The starting design is a 64-residue minibinder that lays a β-sheet against a helix and the neighbouring loops of a bacterial GNAT family N-acetyltransferase. Every structure here comes from a model, and every effect on binding is predicted rather than measured.

Target: MPLNAAHANVTVRRVDYANPHEAAALVELLDGYAQDLAGGGEPLRADVKKGLALALLQRTDAFSVMAWAEDDAGAPNRPSPVGLVNCFEGFSTFACKPLVNVHDVVVVPAWRGHRIAQRMLQVVEGIARDRGACKLTMEVLSGNHSALRAYAREGFAAYALDPQMGQAQFLQKKLD

Starting binder: MRKFVVFLIRNRNGEIAILIFEKFADGSLSLQAQYTAKDSEEVRRILREYFEKNPGEVEIIEED

Folding the sequences together gives this model.
């Protein structure tokens, strides 16, 4: 059975953080992801929902890409946000060039398995190249097997200099 | 006896990603290693070396 044939018209474009509709869609998608088990299982705090889009607008190193599905029978001529990628420019000291970190990849449950993440990441790659970036980076939970396979298909690989030293770890220290 | 599922995934650059999972009795998978190979010969070499050190039953899945 072809799922989502009525949603075949998906467009992917950069988010305008100053546009109120796009800003609200970004917060809605990220909040939905935060409540998912993969995203931590808790909603975003109210102050984050209120302030996130303006904070992103004020940064020179942030950009986002959103996927929009059209022809939803429930909303005449209004595209629905179905995917989001949030990115931050960093720097590779060894290359002396920018890199782009893919911070969040979100696809609403109904659209998973339809290559929406891959389409968004291809647009991100184009933006990163335009910024002069030498690579994309990301973190992914090792238990997220479908994401690992999808990202491998897009060319992401584990960072390892010496196999005997193991895999890179992503560690945090909270600062209040 | 340990059981493994290996995914072989050709990426957009034409290389082959190798994802090695251990499979447990409850059906869950645990990522054990990830490699990139240039061609099938390198895939065979990597898998041979890995499974010499980690014996078990191996299922290989090739993905588009």
């Amino acid at each position: 059975m072809p799922l989502n044939a009525a949603h075949a018209n998906v467009t992917v474009r950069r988010v305008d953080y100053a546009n109120p509709h796009e800003a609200a869609a970004l917060v809605e998608l990220l909040d939905g992801y935060a409540q998912d088990l993969a995203g931590g299982g808790e909603p975003l705090r109210a102050d984050v929902k209120k302030g996130l889009a303006l904070a992103l607008l004020q940064r020179t190193d942030a950009f986002s890409v959103m996927a929009w599905a059209e022809d939803d029978a429930g909303a005449p001529n209004r595209p629905s946000p179905v995917g989001l990628v949030n990115c931050f420019e960093g720097f590779s000291t060894f290359a002396c060039k920018p890199l782009v970190n893919v911070h969040d990849v979100v696809v609403v449950p109904a659209w998973r398995g339809h290559r929406i993440a891959q389409r968004m990441l291809q647009v991100v790659e184009g933006i990163a190249r335009d910024r002069g970036a030498c690579k994309l980076t990301m973190e992914v939970l090792s238990g997220n097997h479908s994401a690992l396979r999808a990202y491998a298909r897009e060319g992401f690989a584990a960072y390892a200099l010496d196999p005997q030293m193991g895999q890179a770890q992503f560690l945090q220290k909270k600062l209040d | 006896m340990r059981k493994f599922v290996v995914f072989l995934i050709r990426n957009r650059n034409g290389e082959i990603a190798i994802l090695i999972f251990e499979k447990f009795a409850d059906g869950s998978l645990s990522l054990q290693a990830q490699y990139t190979a240039k061609d099938s010969e390198e895939v065979r070499r990597i898998l041979r070396e890995y499974f010499e050190k980690n014996p078990g039953e191996v299922e290989i899945i090739e993905e588009d």

The binder's Phe7, Ile9 and Leu19 gather around target Arg149. Toward one end of the helix, binder Phe21, Leu29 and Leu31 cover the target's His145, Leu148 and Ser142. At the other, binder Arg12 pairs with target Glu125 and Glu154. Binder Glu63 forms salt bridges with target Arg149 and Arg153. This design is the first baseline, the best so far against which each mutant is compared.

What does I9W do on the binder's first strand?

Result: The mutant ranks far worse. Ile9 rests against target Arg149 and Arg153, and with tryptophan there the model cannot place the binder reliably. The large ring may simply not fit.

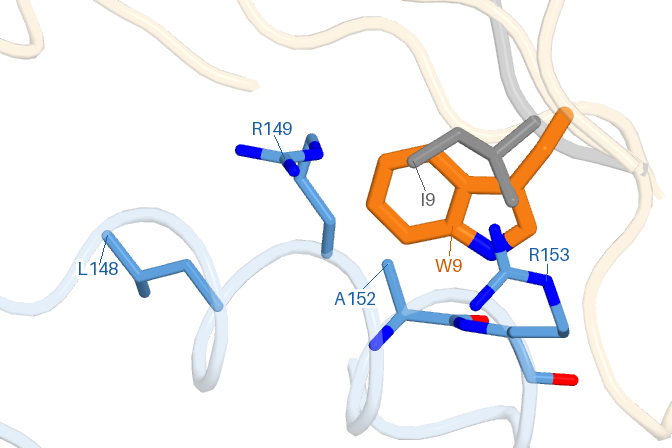
I9W laid onto the earlier design's pose, with the old side chain in gray, the new one in orange and target residues, including Arg149 and Arg153, in blue. Throughout, dashed lines are the polar contacts of just the one model drawn; the description keeps to bonds found in a majority of the models.

How does Q34V fare on the third strand?

Result: It comes out behind in the prediction. Gln34 lies against target Ala158, while the valine mutant has no dependable docked position. A short, branched side chain may be poorly shaped to reach that loop.

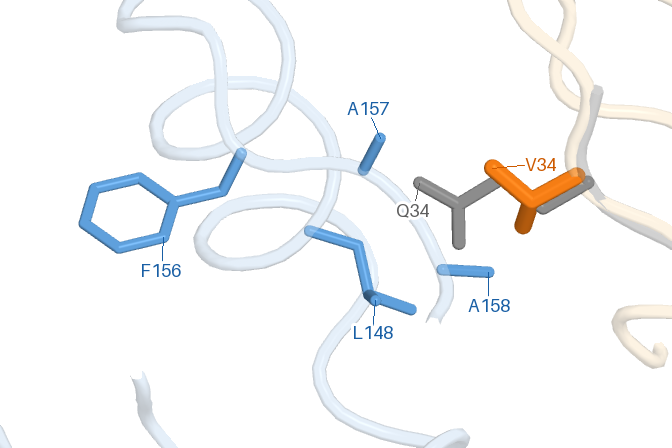
Q34V beside target Phe156, Ala157 and Ala158.

What about R12K, which trades one positive side chain for another in a binder loop?

Result: The modelled interaction gets stronger, and R12K enters the baseline. Lysine keeps the salt bridge to target Glu125 and the backbone hydrogen bond to target Arg153. It still touches target Glu154, but gives up arginine's salt bridge there and its contact with target Gln122.

Elsewhere, binder Leu19 reaches target Ala152, binder Phe21 reaches target Leu148, and binder Leu31 bonds backbone to backbone with target Ser142. Binder Leu29 loses its hydrogen bond to target His145, and binder Gln34 leaves target Ala158. The gain may reflect this reseating more than the lysine itself.

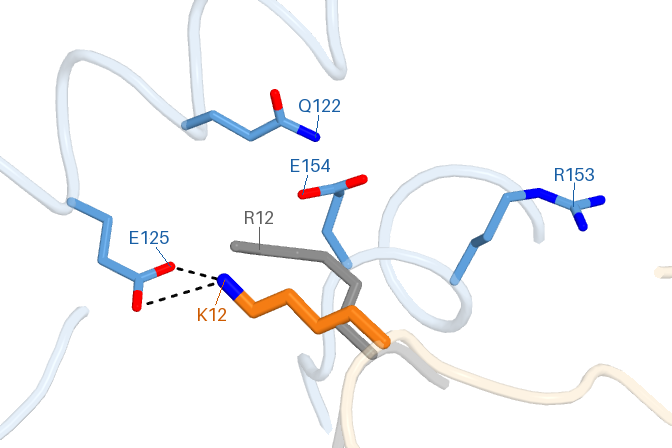
R12K with target Gln122, Glu125, Arg153 and Glu154.

What happens when I9V trims away a methyl group?

Result: The ranking is about the same, so Ile9 stays. Valine holds on to target Arg153 but no longer reaches Arg149, suggesting that this part of the contact is dispensable.

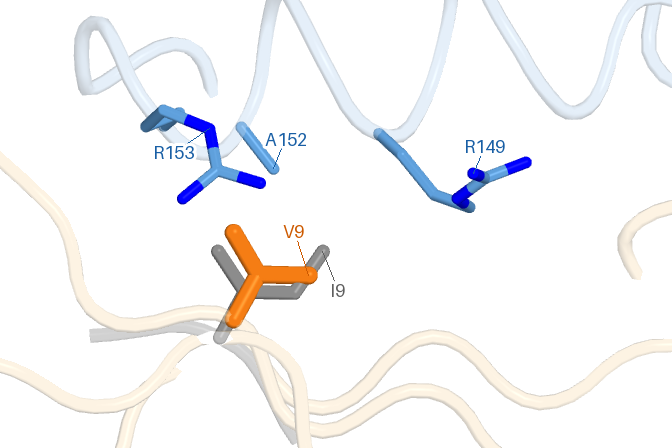
I9V near target Arg149 and Arg153.

Where does A17W, on the second strand, land?

Result: Far behind in the prediction. Ala17 only grazes target Ala152, and the tryptophan version yields no trustworthy arrangement of the complex. There is probably too little room between sheet and helix.

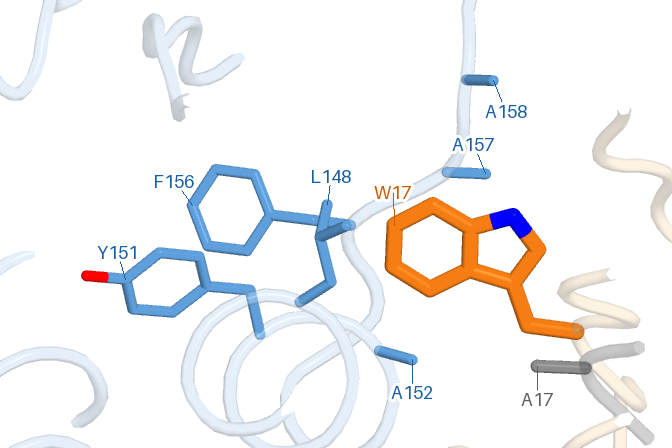
A17W among target Leu148, Tyr151, Ala152 and Phe156.

What comes of lengthening an amide side chain with N11Q?

Result: The modelled interaction gets weaker. Asn11 leans on target Arg153, whereas glutamine hydrogen-bonds to the backbone of target Ala152. Next door, binder Lys12 loses its backbone bond to target Arg153, which may cost more than the new bond returns.

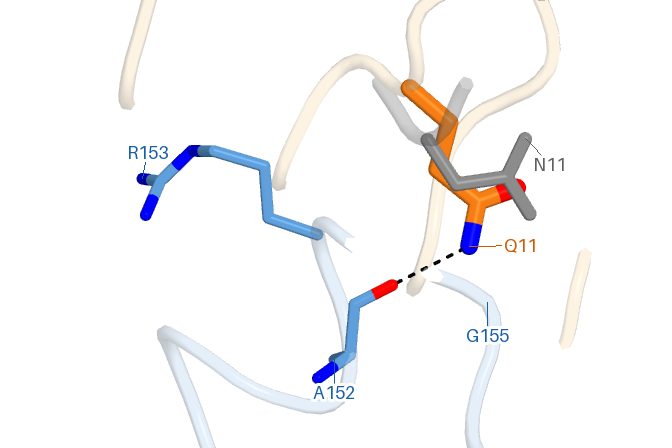
N11Q with target Ala152, Arg153 and Gly155.

How does the design respond to an aromatic ring, with Q34F?

Result: It ranks better, and Q34F is carried forward. In the baseline, Gln34 hydrogen-bonds to the backbone of target Phe156. Phenylalanine instead spreads over target Ala152, Ala157 and Ala158. Their methyl groups offer a shallow nonpolar surface, which a broad ring can plausibly cover where the earlier valine could not.

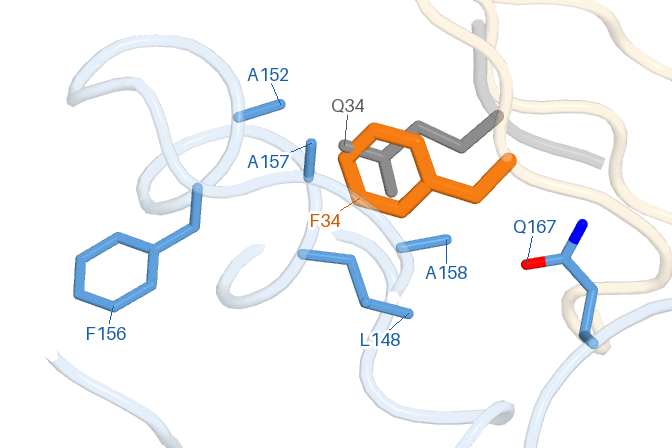
Q34F with target Ala152, Phe156, Ala157 and Ala158.

And S30Y, on the same strand?

Result: This mutant comes out ahead in the prediction and becomes the baseline. Serine's hydrogen bond to target Ser142 gives way to tyrosine lying against target Gly143. Glycine leaves its backbone exposed, which likely suits a flat ring.

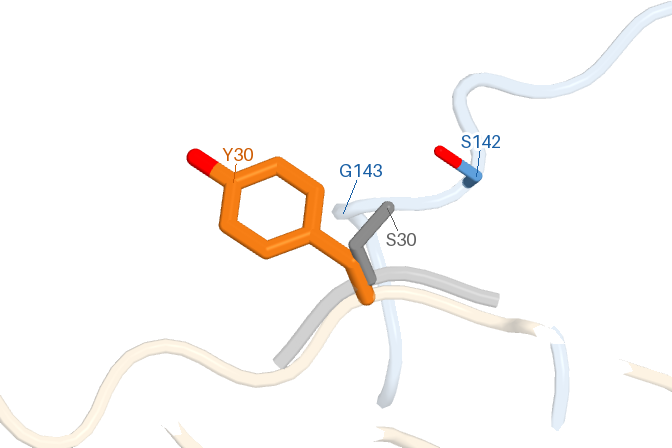
S30Y beside target Ser142 and Gly143.

What is the effect of F7V on the first strand?

Result: It ranks worse. Both side chains touch target Arg149, so the contacts alone do not explain the drop. Phenylalanine may cover more of arginine's long chain and flat charged tip.

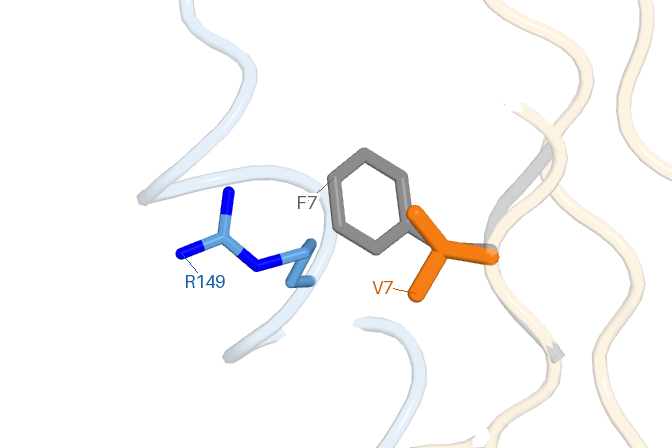
F7V next to target Arg149.

What if L29R puts a charge on the third strand?

Result: The predicted interaction weakens. Arginine sits against target His145 just as leucine does, so no change of partner accounts for it. A compact nonpolar side chain may be the better neighbour for that ring.

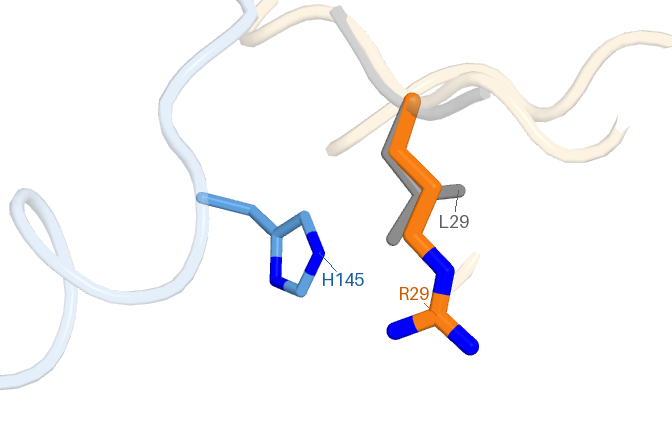
L29R next to target His145.

What if K12I takes a charge out of the binder loop?

Result: The prediction is essentially level, and Lys12 remains. Isoleucine loses the salt bridge to target Glu125 but preserves the backbone bond to target Arg153 and the contact with Glu154. The salt bridge seems to add little, as is common for charge pairs exposed to water.

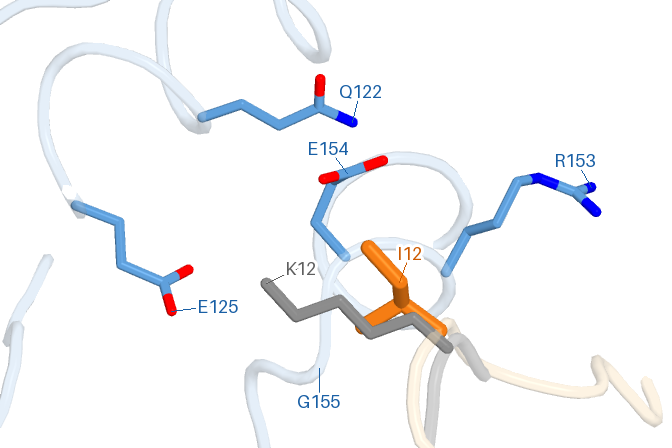
K12I near target Glu125, Arg153 and Glu154.

How does K12R, restoring the original residue, compare now?

Result: It ranks about the same, leaving the baseline unchanged. Arginine regains the contact with target Gln122 and the salt bridge to target Glu154, to no clear benefit. Lysine's earlier advantage does not recur with Tyr30 and Phe34 present, so it may have depended on the rest of the design.

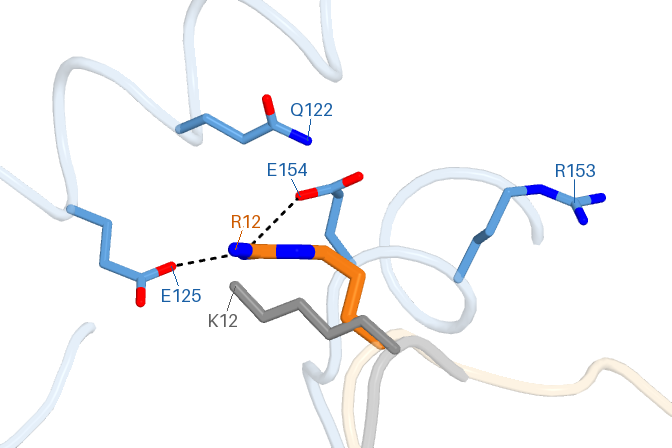
K12R with target Gln122, Glu125 and Glu154.

What does F21V do on the second strand?

Result: The modelled interaction gets much weaker. Phe21 spans target His145 and Leu148, while valine only brushes the histidine. Binder Leu19 also loses target Ala152, and a new hydrogen bond from binder Phe34's backbone to target Gln167 does not make up the difference. The ring appears to fill space that valine leaves empty.

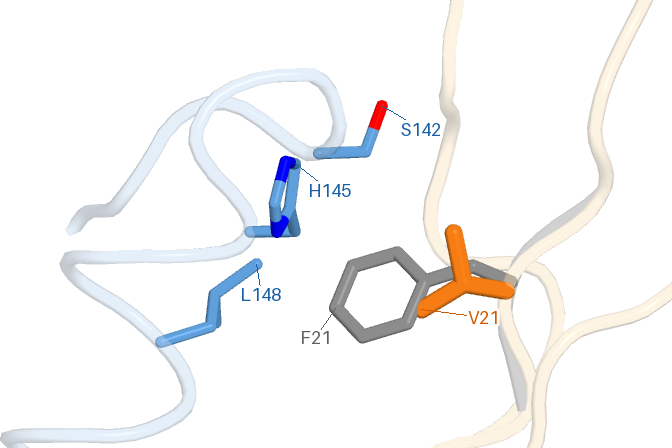
F21V with target Ser142, His145 and Leu148.

What follows from reversing a charge with K12E?

Result: The mutant falls behind in the prediction. The backbone bond to target Arg153 survives, but glutamate replaces the salt bridge with a negative charge close to target Glu125 and Glu154. Since neutral isoleucine is tolerated, repulsion is the likely cause.

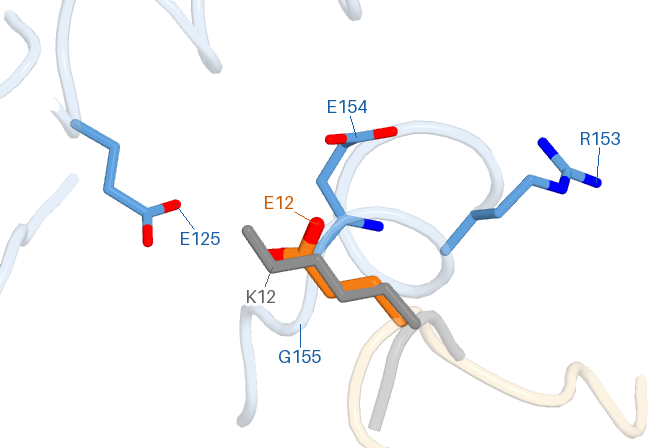
K12E near target Glu125, Arg153 and Glu154.

How does an acidic residue fare on the first strand, with F7D?

Result: It ranks worse. Aspartate stays against target Arg149, adds a salt bridge to it and hydrogen-bonds to target His145. Taken with F7V, this suggests that the ring's broad surface is worth more than these polar bonds, which require stripping water from a charged group.

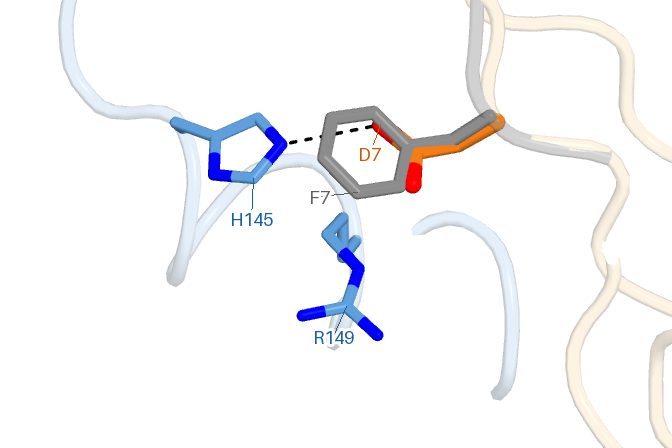
F7D with target His145 and Arg149.

What about exchanging one nonpolar residue for another, with L31F?

Result: The mutant comes out far behind in the prediction. Phenylalanine still touches target Ser142 and Leu148, but the backbone bond to Ser142 is gone, and binder Leu19 loses target Leu148 and Ala152. Although binder Leu29 regains its hydrogen bond to target His145, the bulkier ring seems to pry the sheet away from the helix.

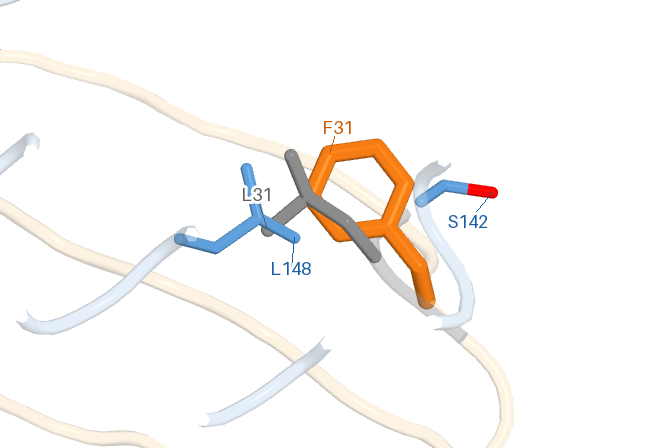
L31F beside target Ser142 and Leu148.

Where does F21D leave the design?

Result: It ranks far worse. Aspartate hardly reaches target His145 and loses the ring's contact with target Leu148. Small nonpolar and small charged replacements both fare badly, pointing to the missing ring as the shared problem.

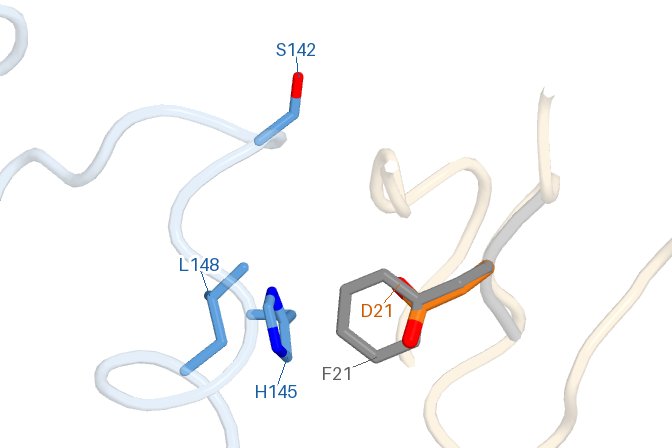
F21D with target Ser142, His145 and Leu148.

How does A17T play out?

Result: The modelled interaction is much weaker. Threonine presses on target Ala152, which alanine only skims, and binder Phe34 gains contact with target Phe156. Added contacts do not explain a loss, but together with A17W the outcome suggests a gap too tight for even modest extra bulk.

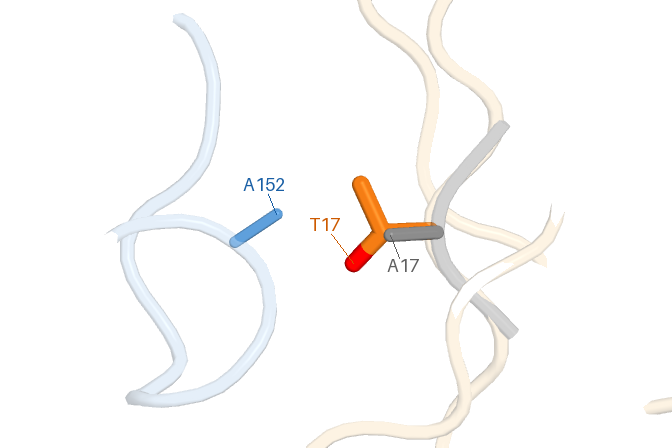
A17T next to target Ala152.

What happens when L19I moves a side chain's branch point?

Result: The design drops far behind in the prediction. Leu19 touches target Leu148, Arg149 and Ala152, whereas isoleucine keeps only Arg149. The two residues are the same size, so shape is the likely difference: leucine branches farther from the backbone and can spread along the helix.

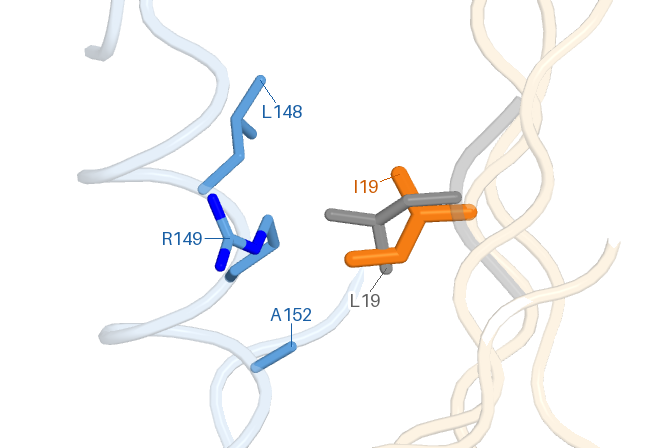
L19I with target Leu148, Arg149 and Ala152.

The best design overall carries R12K, S30Y and Q34F. It ranks far better than the start, and its interface is predicted with confidence.

Final binder: MRKFVVFLIRNKNGEIAILIFEKFADGSLYLQAFYTAKDSEEVRRILREYFEKNPGEVEIIEED

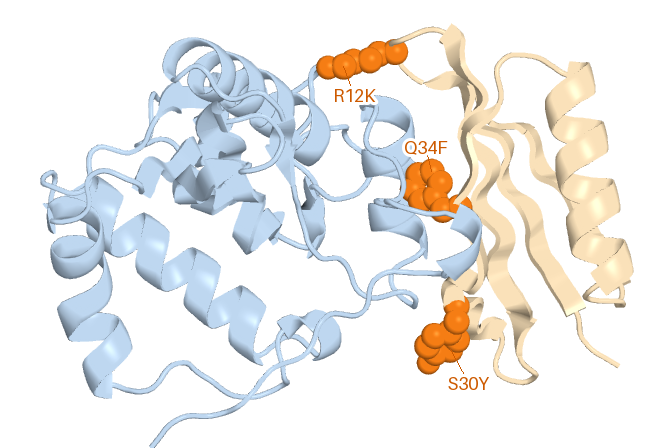
The whole final complex, with the target in pale blue, the binder in pale orange and the side chains changed by R12K, S30Y and Q34F as orange spheres.

Against this target, the predictions favor a closely fitted nonpolar sheet over the helix running from His145 to Arg153. The binder's Leu19, Phe21 and Leu31 carry the centre, with leucine's shape preferred at 19 and 31 and a large ring at 21. Beside them, position 17 does best as a small alanine, and position 9 accepts isoleucine or valine.

Around that centre, the models favor aromatic side chains: binder Phe7 on target Arg149, Tyr30 on target Gly143, and Phe34 on the target's alanine patch. Leucine is preferred to arginine at binder position 29, and asparagine to glutamine at 11. Position 12 can be lysine, arginine or isoleucine.

The predictions argue against extra bulk at binder positions 9, 17 and 31, small replacements for the rings at 7 and 21, and a negative charge facing target Glu125 and Glu154. They also favor preserving the backbone hydrogen bonds to target Ser142 and Arg153 over adding polar contacts that disturb the fit.